Engineer: The target is a PEGA domain-containing protein from Rhodocyclales, with this sequence: MLSLAGAPGSAAHAAPSRAFPEDARKTTMTFASAGTVLVDDEPASLSPGAQIRNTYNRIVLPSHIRGEYKVRVKFDKHGQIHRVWILTPEEAAIPDPKR

The starting design is an 86-residue helical minibinder: QRRLRRLRRTLRRLRRLFRRFRRMRRRPGEERLLRRLRRIYRSYFLFYHEALEVGERAAEADEGKLPSQAEVQEVIRRVRAALRRQ

Co-folded model of the target and the binder:
Amino acid sequence: MLSLAGAPGSAAHAAPSRAFPEDARKTTMTFASAGTVLVDDEPASLSPGAQIRNTYNRIVLPSHIRGEYKVRVKFDKHGQIHRVWILTPEEAAIPDPKR
Amino acid sequence: QRRLRRLRRTLRRLRRLFRRFRRMRRRPGEERLLRRLRRIYRSYFLFYHEALEVGERAAEADEGKLPSQAEVQEVIRRVRAALRRQ
Repeated sequence: MLSLAGAPGSAAHAAPSRAFPEDARKTTMTFASAGTVLVDDEPASLSPGAQIRNTYNRIVLPSHIRGEYKVRVKFDKHGQIHRVWILTPEEAAIPDPKR
Repeated sequence: QRRLRRLRRTLRRLRRLFRRFRRMRRRPGEERLLRRLRRIYRSYFLFYHEALEVGERAAEADEGKLPSQAEVQEVIRRVRAALRRQ
């Protein structure tokens, strides 16, 4: 038993594109050691509660990321990085929303 | 300590030039120079912060991964000339 035909819950595949907050800016981030990052080649800091999501929308630890990535980023009220989404090539091609 | 201060000064100089050159209207062919400048700047950024983390002596052993001083000066000279034409 075992009917798999009644599993539209795998419609998780039918949501391949993620919705991003309108204030999540597309940019390039570089992750360096010691918790220091570049946002569009400018130094910035991760907030204590920062979340980084990979291309499968799963949260990954900041300490496990090194290198340069196309992302969308959202800053907190203190100017620190609060949310980061690492983009697929398709997502990276989508322009920022008009203001 | 003295090596770290030199690295930091070089990094700050490269960052300033990179930011200015990135914002200017460039002639054909100057995109290549921008990519070279960016690569050099980023090499110094990553190396300097690695040196802060692992210590100056460990970083000295690995300093050969940085662009040569001759290449750094050459890129700086070309970028400064391009900036003066604007």

Where does it sit?

Analyst: Against the target's strand residues T30, A32, S33, T36, L38, E42, P43 and E68, and its loop residues D40 and D41. Binder helix 1 contributes R15, F18, R19 and R22, while helix 2 supplies R38, Y41, R42, F45, L46, H49 and E53. Every structure here is computed, and every verdict on binding comes from a predicted score, not a measurement.

Engineer: What does R22F+R38P do?

Analyst: Computed binding goes down, and the variant cannot be placed reliably. Binder R22 forms salt bridges with target D40 and E42, and binder R38 with target D41 and E68. Both charges disappear, and proline may also distort helix 2. The start remains the working design.

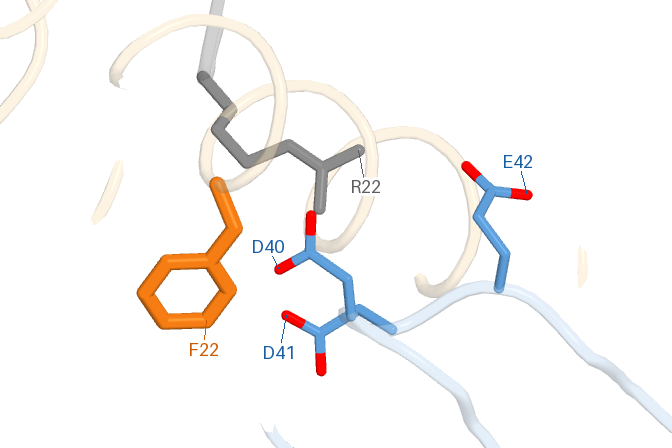
R22F overlaid on the earlier pose near target D40, D41 and E42, with the old side chain gray, the new one orange and target residues blue. These views use one predicted model apiece and draw its polar contacts as dashes; a bond that most other predictions lack is treated as absent in the text.

Engineer: How about F18K+H49S+E50T?

Analyst: It is inferior by the score. Originally, binder F18 rests against target D41, H49 lies on target T36, and E50 only grazes target S33. The variant has no dependable pose, so lost packing from the two rings is just a plausible explanation.

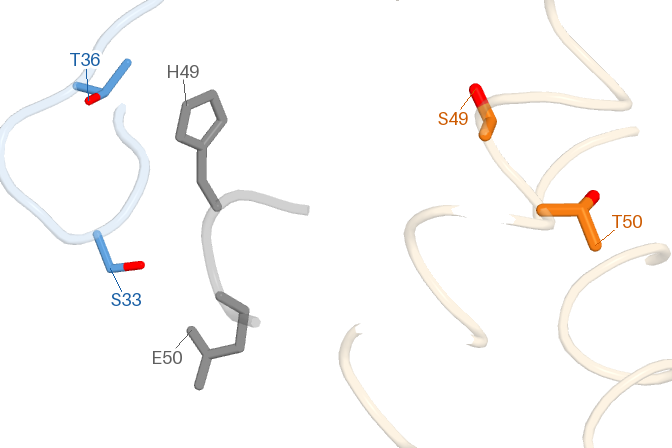
H49S and E50T superimposed on the earlier pose, beside target S33 and T36.

Engineer: And L46V, in helix 2?

Analyst: That is a large predicted gain, and it becomes the working design. Leucine lies against target T30, whereas valine meets target A32. Neighbouring binder F45 adds contacts with target V37 and P43, although binder R42 loses its salt bridge to target D41. The smaller side chain may let the helix settle more snugly against the strands.

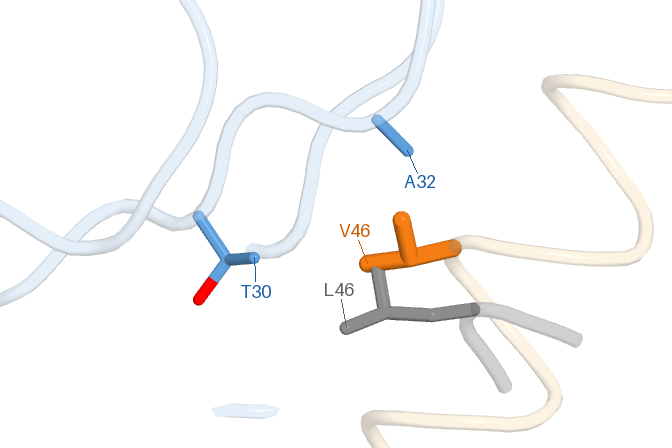
L46V with target T30 and A32.

Engineer: From there, what happens with F18N+H49N+E53L?

Analyst: Predicted affinity decreases. The new asparagines make hydrogen bonds, N18 to target D41 and N49 to target S33 and T36, but both rings are gone. In the working design, binder E53 pairs with target R66 and bonds to the backbone of target A34; leucine retains only its packing on target S33. The added hydrogen bonds apparently do not cover the combined losses.

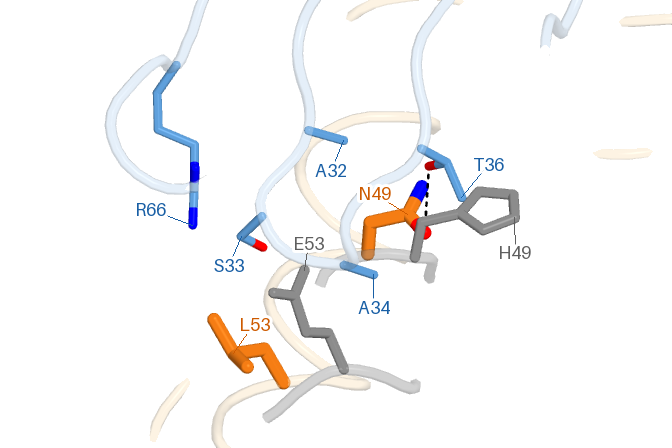
H49N and E53L among target A32, S33, A34, T36 and R66.

Engineer: What about R15W+R42H+V46M?

Analyst: Computed binding goes down sharply, with no trustworthy placement. The variant removes the salt bridges from binder R15 to target E42 and from binder R42 to target E68, and puts a longer side chain where valine meets target A32. Lost charge, crowding or both could be responsible.

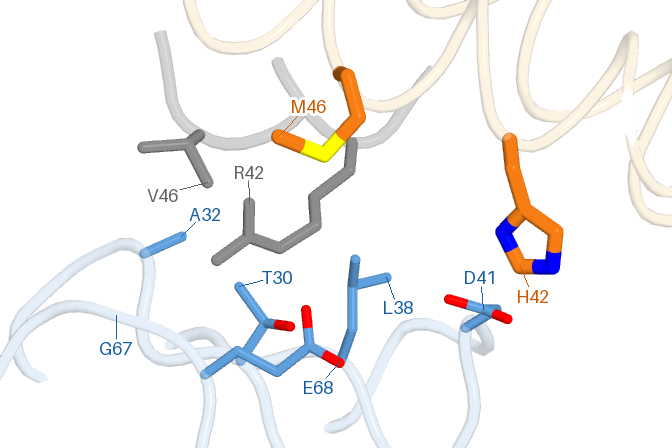
R42H and V46M laid over the earlier pose, near target T30, A32, L38, D41 and E68.

Engineer: How does R42I+H49N+E56D fare?

Analyst: It gives a predicted loss. Binder R42 hydrogen-bonds to target T30 and pairs with target E68, while isoleucine can do neither and only brushes the surface. Binder N49 still lies on target T36, and position 56, in helix 3, has no lasting contact either way. The contacts point toward position 42, though the variant does not isolate it.

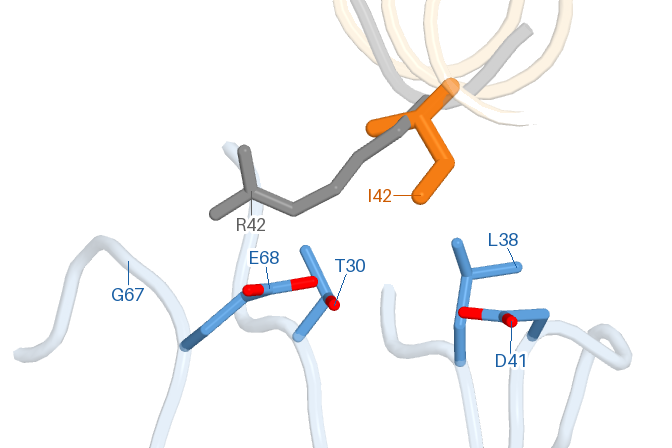
R42I beside target T30, L38, D41 and E68.

Engineer: And R42A+H49Q+E53W?

Analyst: It is far inferior by the score. Alanine cannot reproduce the arginine's bonds to target T30 and E68, glutamine replaces the ring on target T36, and tryptophan cannot form a salt bridge with target R66. No reliable pose emerges, perhaps because helix 2 is disturbed at several points together.

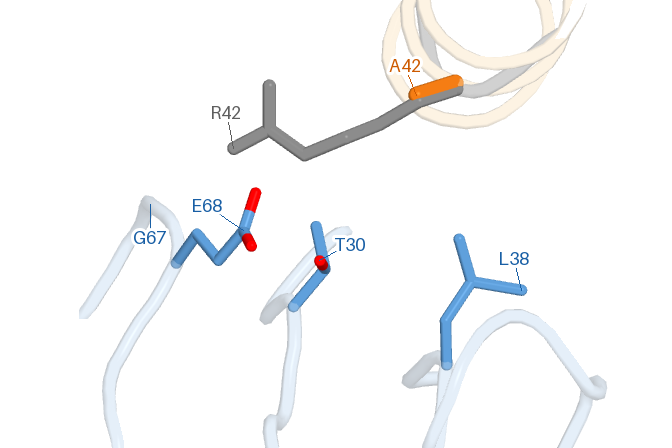
R42A mapped onto the earlier pose, with target T30, L38 and E68.

Engineer: What does F45T do alone?

Analyst: It is predicted to destabilize the complex greatly. Binder F45 spreads across target A32, T36, V37, L38 and P43, whereas threonine reaches only the last two. Binder R22 also loses its salt bridge to target E42. This mostly nonpolar patch seems to need a broad hydrophobic side chain to cover it.

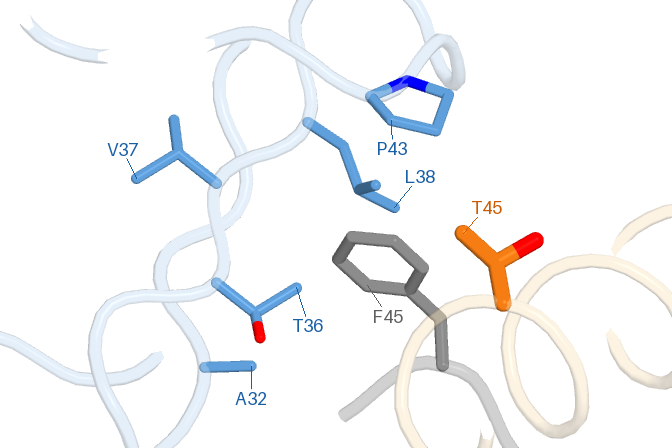
F45T against target A32, T36, V37, L38 and P43.

Engineer: What is the result for E50W?

Analyst: Predicted affinity decreases. Binder E50 hardly reaches target A32, while tryptophan leans on target R66. Meanwhile, binder E53 loses its salt bridge to that same arginine. The ring may be displacing a more useful interaction, so an added contact need not be a net benefit.

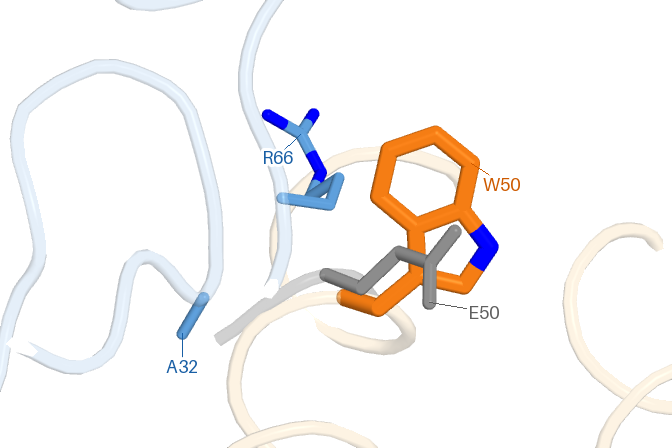
E50W with target A32 and R66.

Engineer: How about V46I+H49N?

Analyst: The pair is inferior by the score. Isoleucine lies on target T30, as the starting leucine does, instead of on target A32. Binder N49 touches target A32 as well as T36, but binder Y41 stops packing against target D41. Extra bulk at position 46 may shift the helix, although asparagine could share the blame.

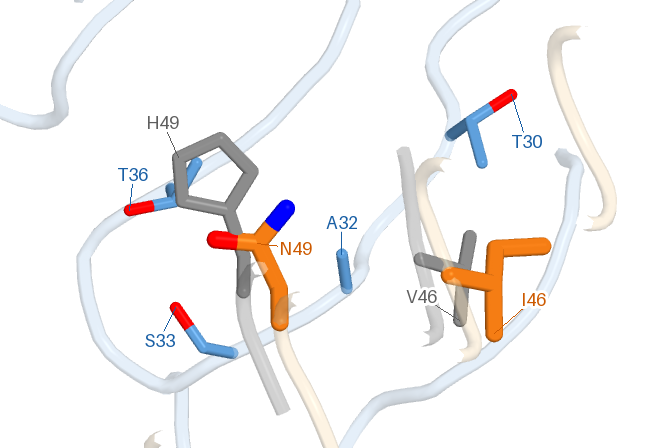
V46I and H49N near target T30, A32, S33 and T36.

Engineer: What comes of R22K+R42H+E53Y?

Analyst: Computed binding goes up, and all three join L46V in the working design. Binder position 22 switches its salt bridge from target E42 to D41. Binder H42 gives up target E68, but hydrogen-bonds to target T30 and D41 and rests on L38. Binder Y53 lies against target S33 and A34, without the salt bridge to R66. Histidine's compact polar ring may suit its mixed surroundings, but this variant cannot apportion the credit.

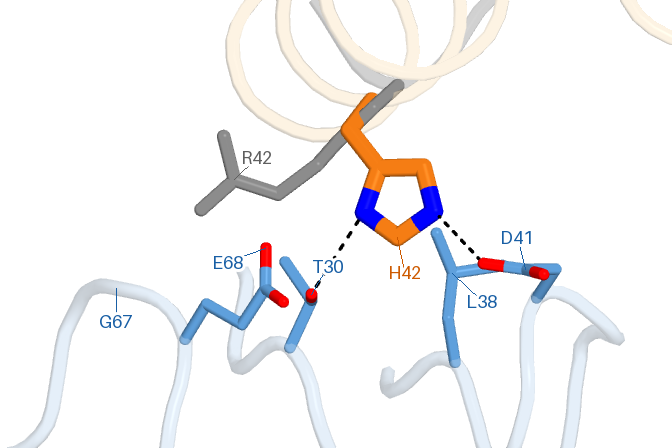
R42H among target T30, L38, D41 and E68.

Engineer: On that background, what does R15A do?

Analyst: Predicted affinity is essentially unchanged, and the working design keeps arginine. Binder R15 pairs with target E42 and touches P43, while alanine makes no persistent contact. Those interactions seem to add little overall, as often happens when a salt bridge competes with water.

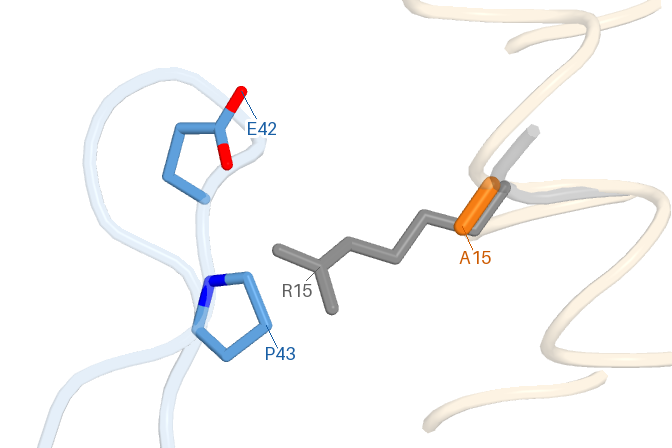
R15A beside target E42 and P43.

Engineer: And Y41S?

Analyst: It brings a large predicted loss. Binder Y41 presses against target L38 and D41 and hydrogen-bonds to the backbone of D41. Serine keeps a hydroxyl but holds no steady contact, presumably because it is too short. A new bond from binder R15 to the same target backbone does not compensate.

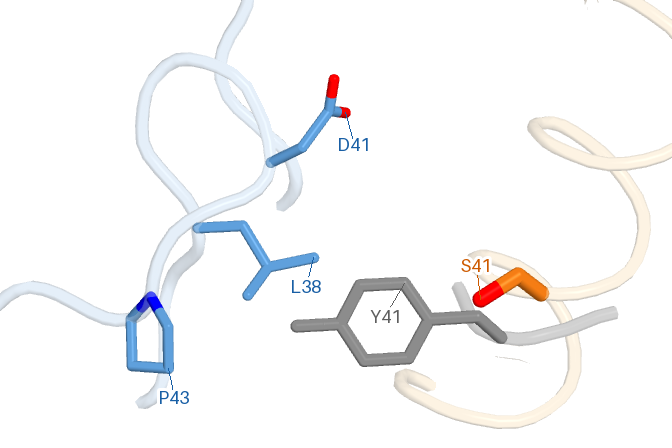
Y41S with target L38, D41 and P43.

Engineer: What about F18D, in helix 1?

Analyst: Predicted affinity decreases steeply, and the binder's placement becomes uncertain. Its F18 ring normally rests on target D41. Aspartate removes that packing and would put a negative charge beside an acidic loop, so repulsion probably adds to the cost.

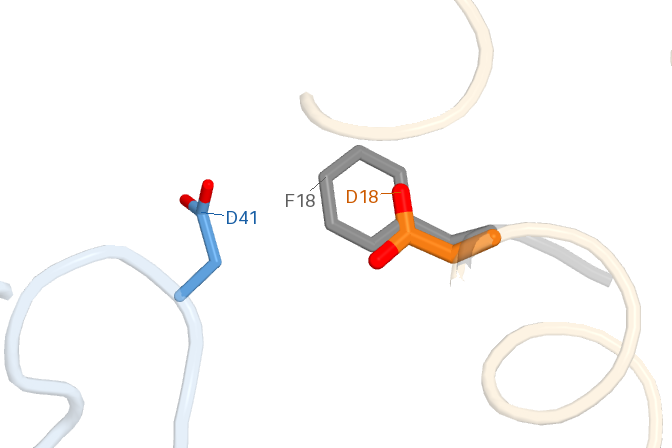
F18D overlaid on the earlier pose next to target D41.

Engineer: How does R15M+Y53E compare?

Analyst: It is superior by the score, and both substitutions are carried forward. Methionine keeps the contact with target P43 without the salt bridge to E42. Restored binder E53 still lies on target S33 and A34, and recovers the A34 backbone bond and the pairing with target R66. Binder V46 also regains target A32. Since position 15 tolerates alanine, glutamate is the likelier contributor, though that remains an inference.

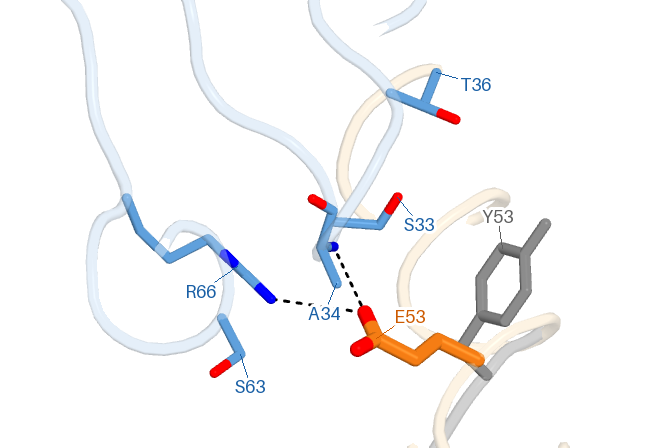
Y53E near target S33, A34, T36 and R66.

Engineer: What happens with M15S+K22Y+H49N?

Analyst: The combination is predicted to destabilize the complex severely. Serine shortens the side chain on target P43, tyrosine removes the charge paired with target D41, and asparagine replaces the ring on target T36. Without a credible pose, the new contacts are unknown.

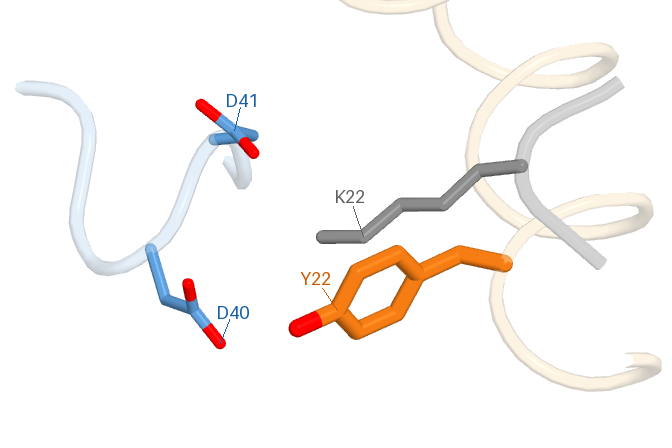
K22Y superimposed on the earlier pose near target D40 and D41.

Engineer: And R38I by itself?

Analyst: Computed binding goes down a long way, leaving no well-defined pose. Binder R38 lies against target D41 and forms salt bridges with both it and target E68. Isoleucine has neither the reach nor the charge, which suggests that this acidic pair is an important anchor.

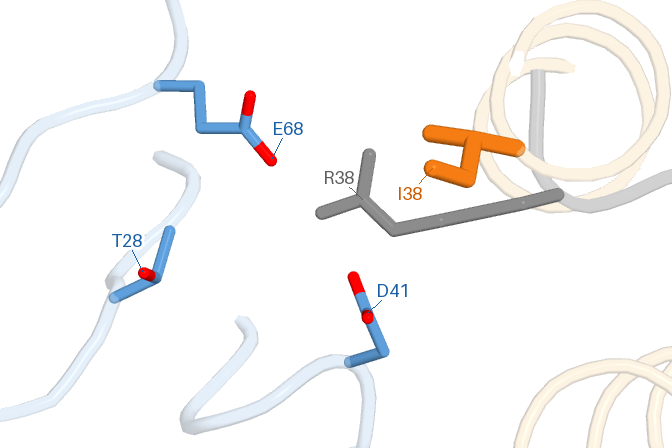
R38I laid over the earlier pose, with target T28, D41 and E68.

Engineer: What does H42R+V46L+H49N give?

Analyst: A predicted loss. Binder L46 and N49 keep the contacts with target A32 and T36, respectively, and R42 forms salt bridges with target D41 and E68. However, binder K22 loses its pairing with target D41, and binder R38 its pairing with target E68. The positive side chains may be competing for partners.

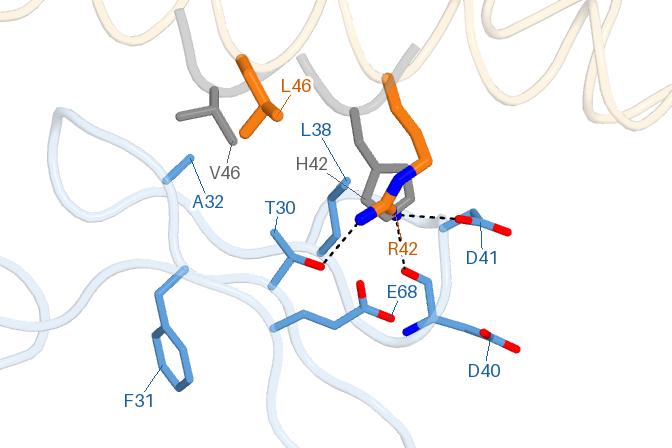
H42R and V46L among target T30, A32, L38, D40, D41 and E68.

Engineer: And H42R alone?

Analyst: It is inferior by the score, so histidine stays. Arginine keeps the contacts with target T30 and L38, bonds to the D40 backbone, and pairs with D41 and E68. Yet binder R38 loses its salt bridge to target E68, and binder V46 leaves target A32. This isolates a preference for histidine in this background, possibly because it fits without disturbing its neighbours.

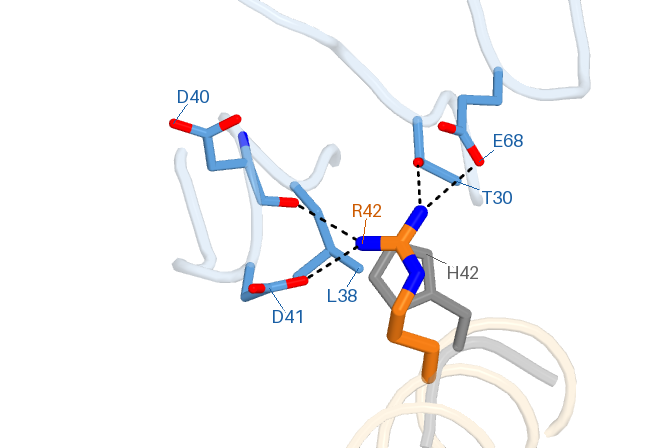
H42R with target T30, L38, D40, D41 and E68.

Engineer: Which design comes out best overall?

Analyst: The one carrying R15M+R22K+R42H+L46V, with position 53 back at its original glutamate. It shows a large predicted gain over the start, and its interface is modelled with confidence. Its sequence is: QRRLRRLRRTLRRLMRLFRRFKRMRRRPGEERLLRRLRRIYHSYFVFYHEALEVGERAAEADEGKLPSQAEVQEVIRRVRAALRRQ

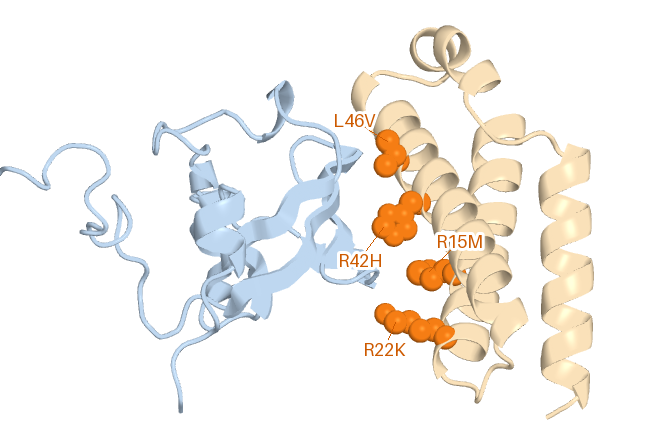
The whole final complex, with the target pale blue, the binder pale orange and the side chains that differ from the start as orange spheres.

Engineer: So what does this target want from a binder?

Analyst: The predictions favor a helix that covers the nonpolar patch on the strands, with polar anchors on either side. On the binder, that means a broad ring at F45 and a small hydrophobic neighbour at V46. Around target D41, they favor binder F18 for packing, Y41 for packing and a backbone hydrogen bond, and R38 for a long, positive side chain that also reaches target E68. Compact binder H42 is preferred to arginine beside target T30 and L38.

Support for binder K22, H49 and E53, facing target D41, T36 and R66 respectively, is less direct, because they change only in combinations. Binder position 15 appears tolerant. The predictions argue against shrinking the aromatics at 41 and 45, placing an acid at 18, removing the charge at 38, or adding bulk at 46 or 50. They also discourage new contacts that cost a neighbouring residue a useful partner.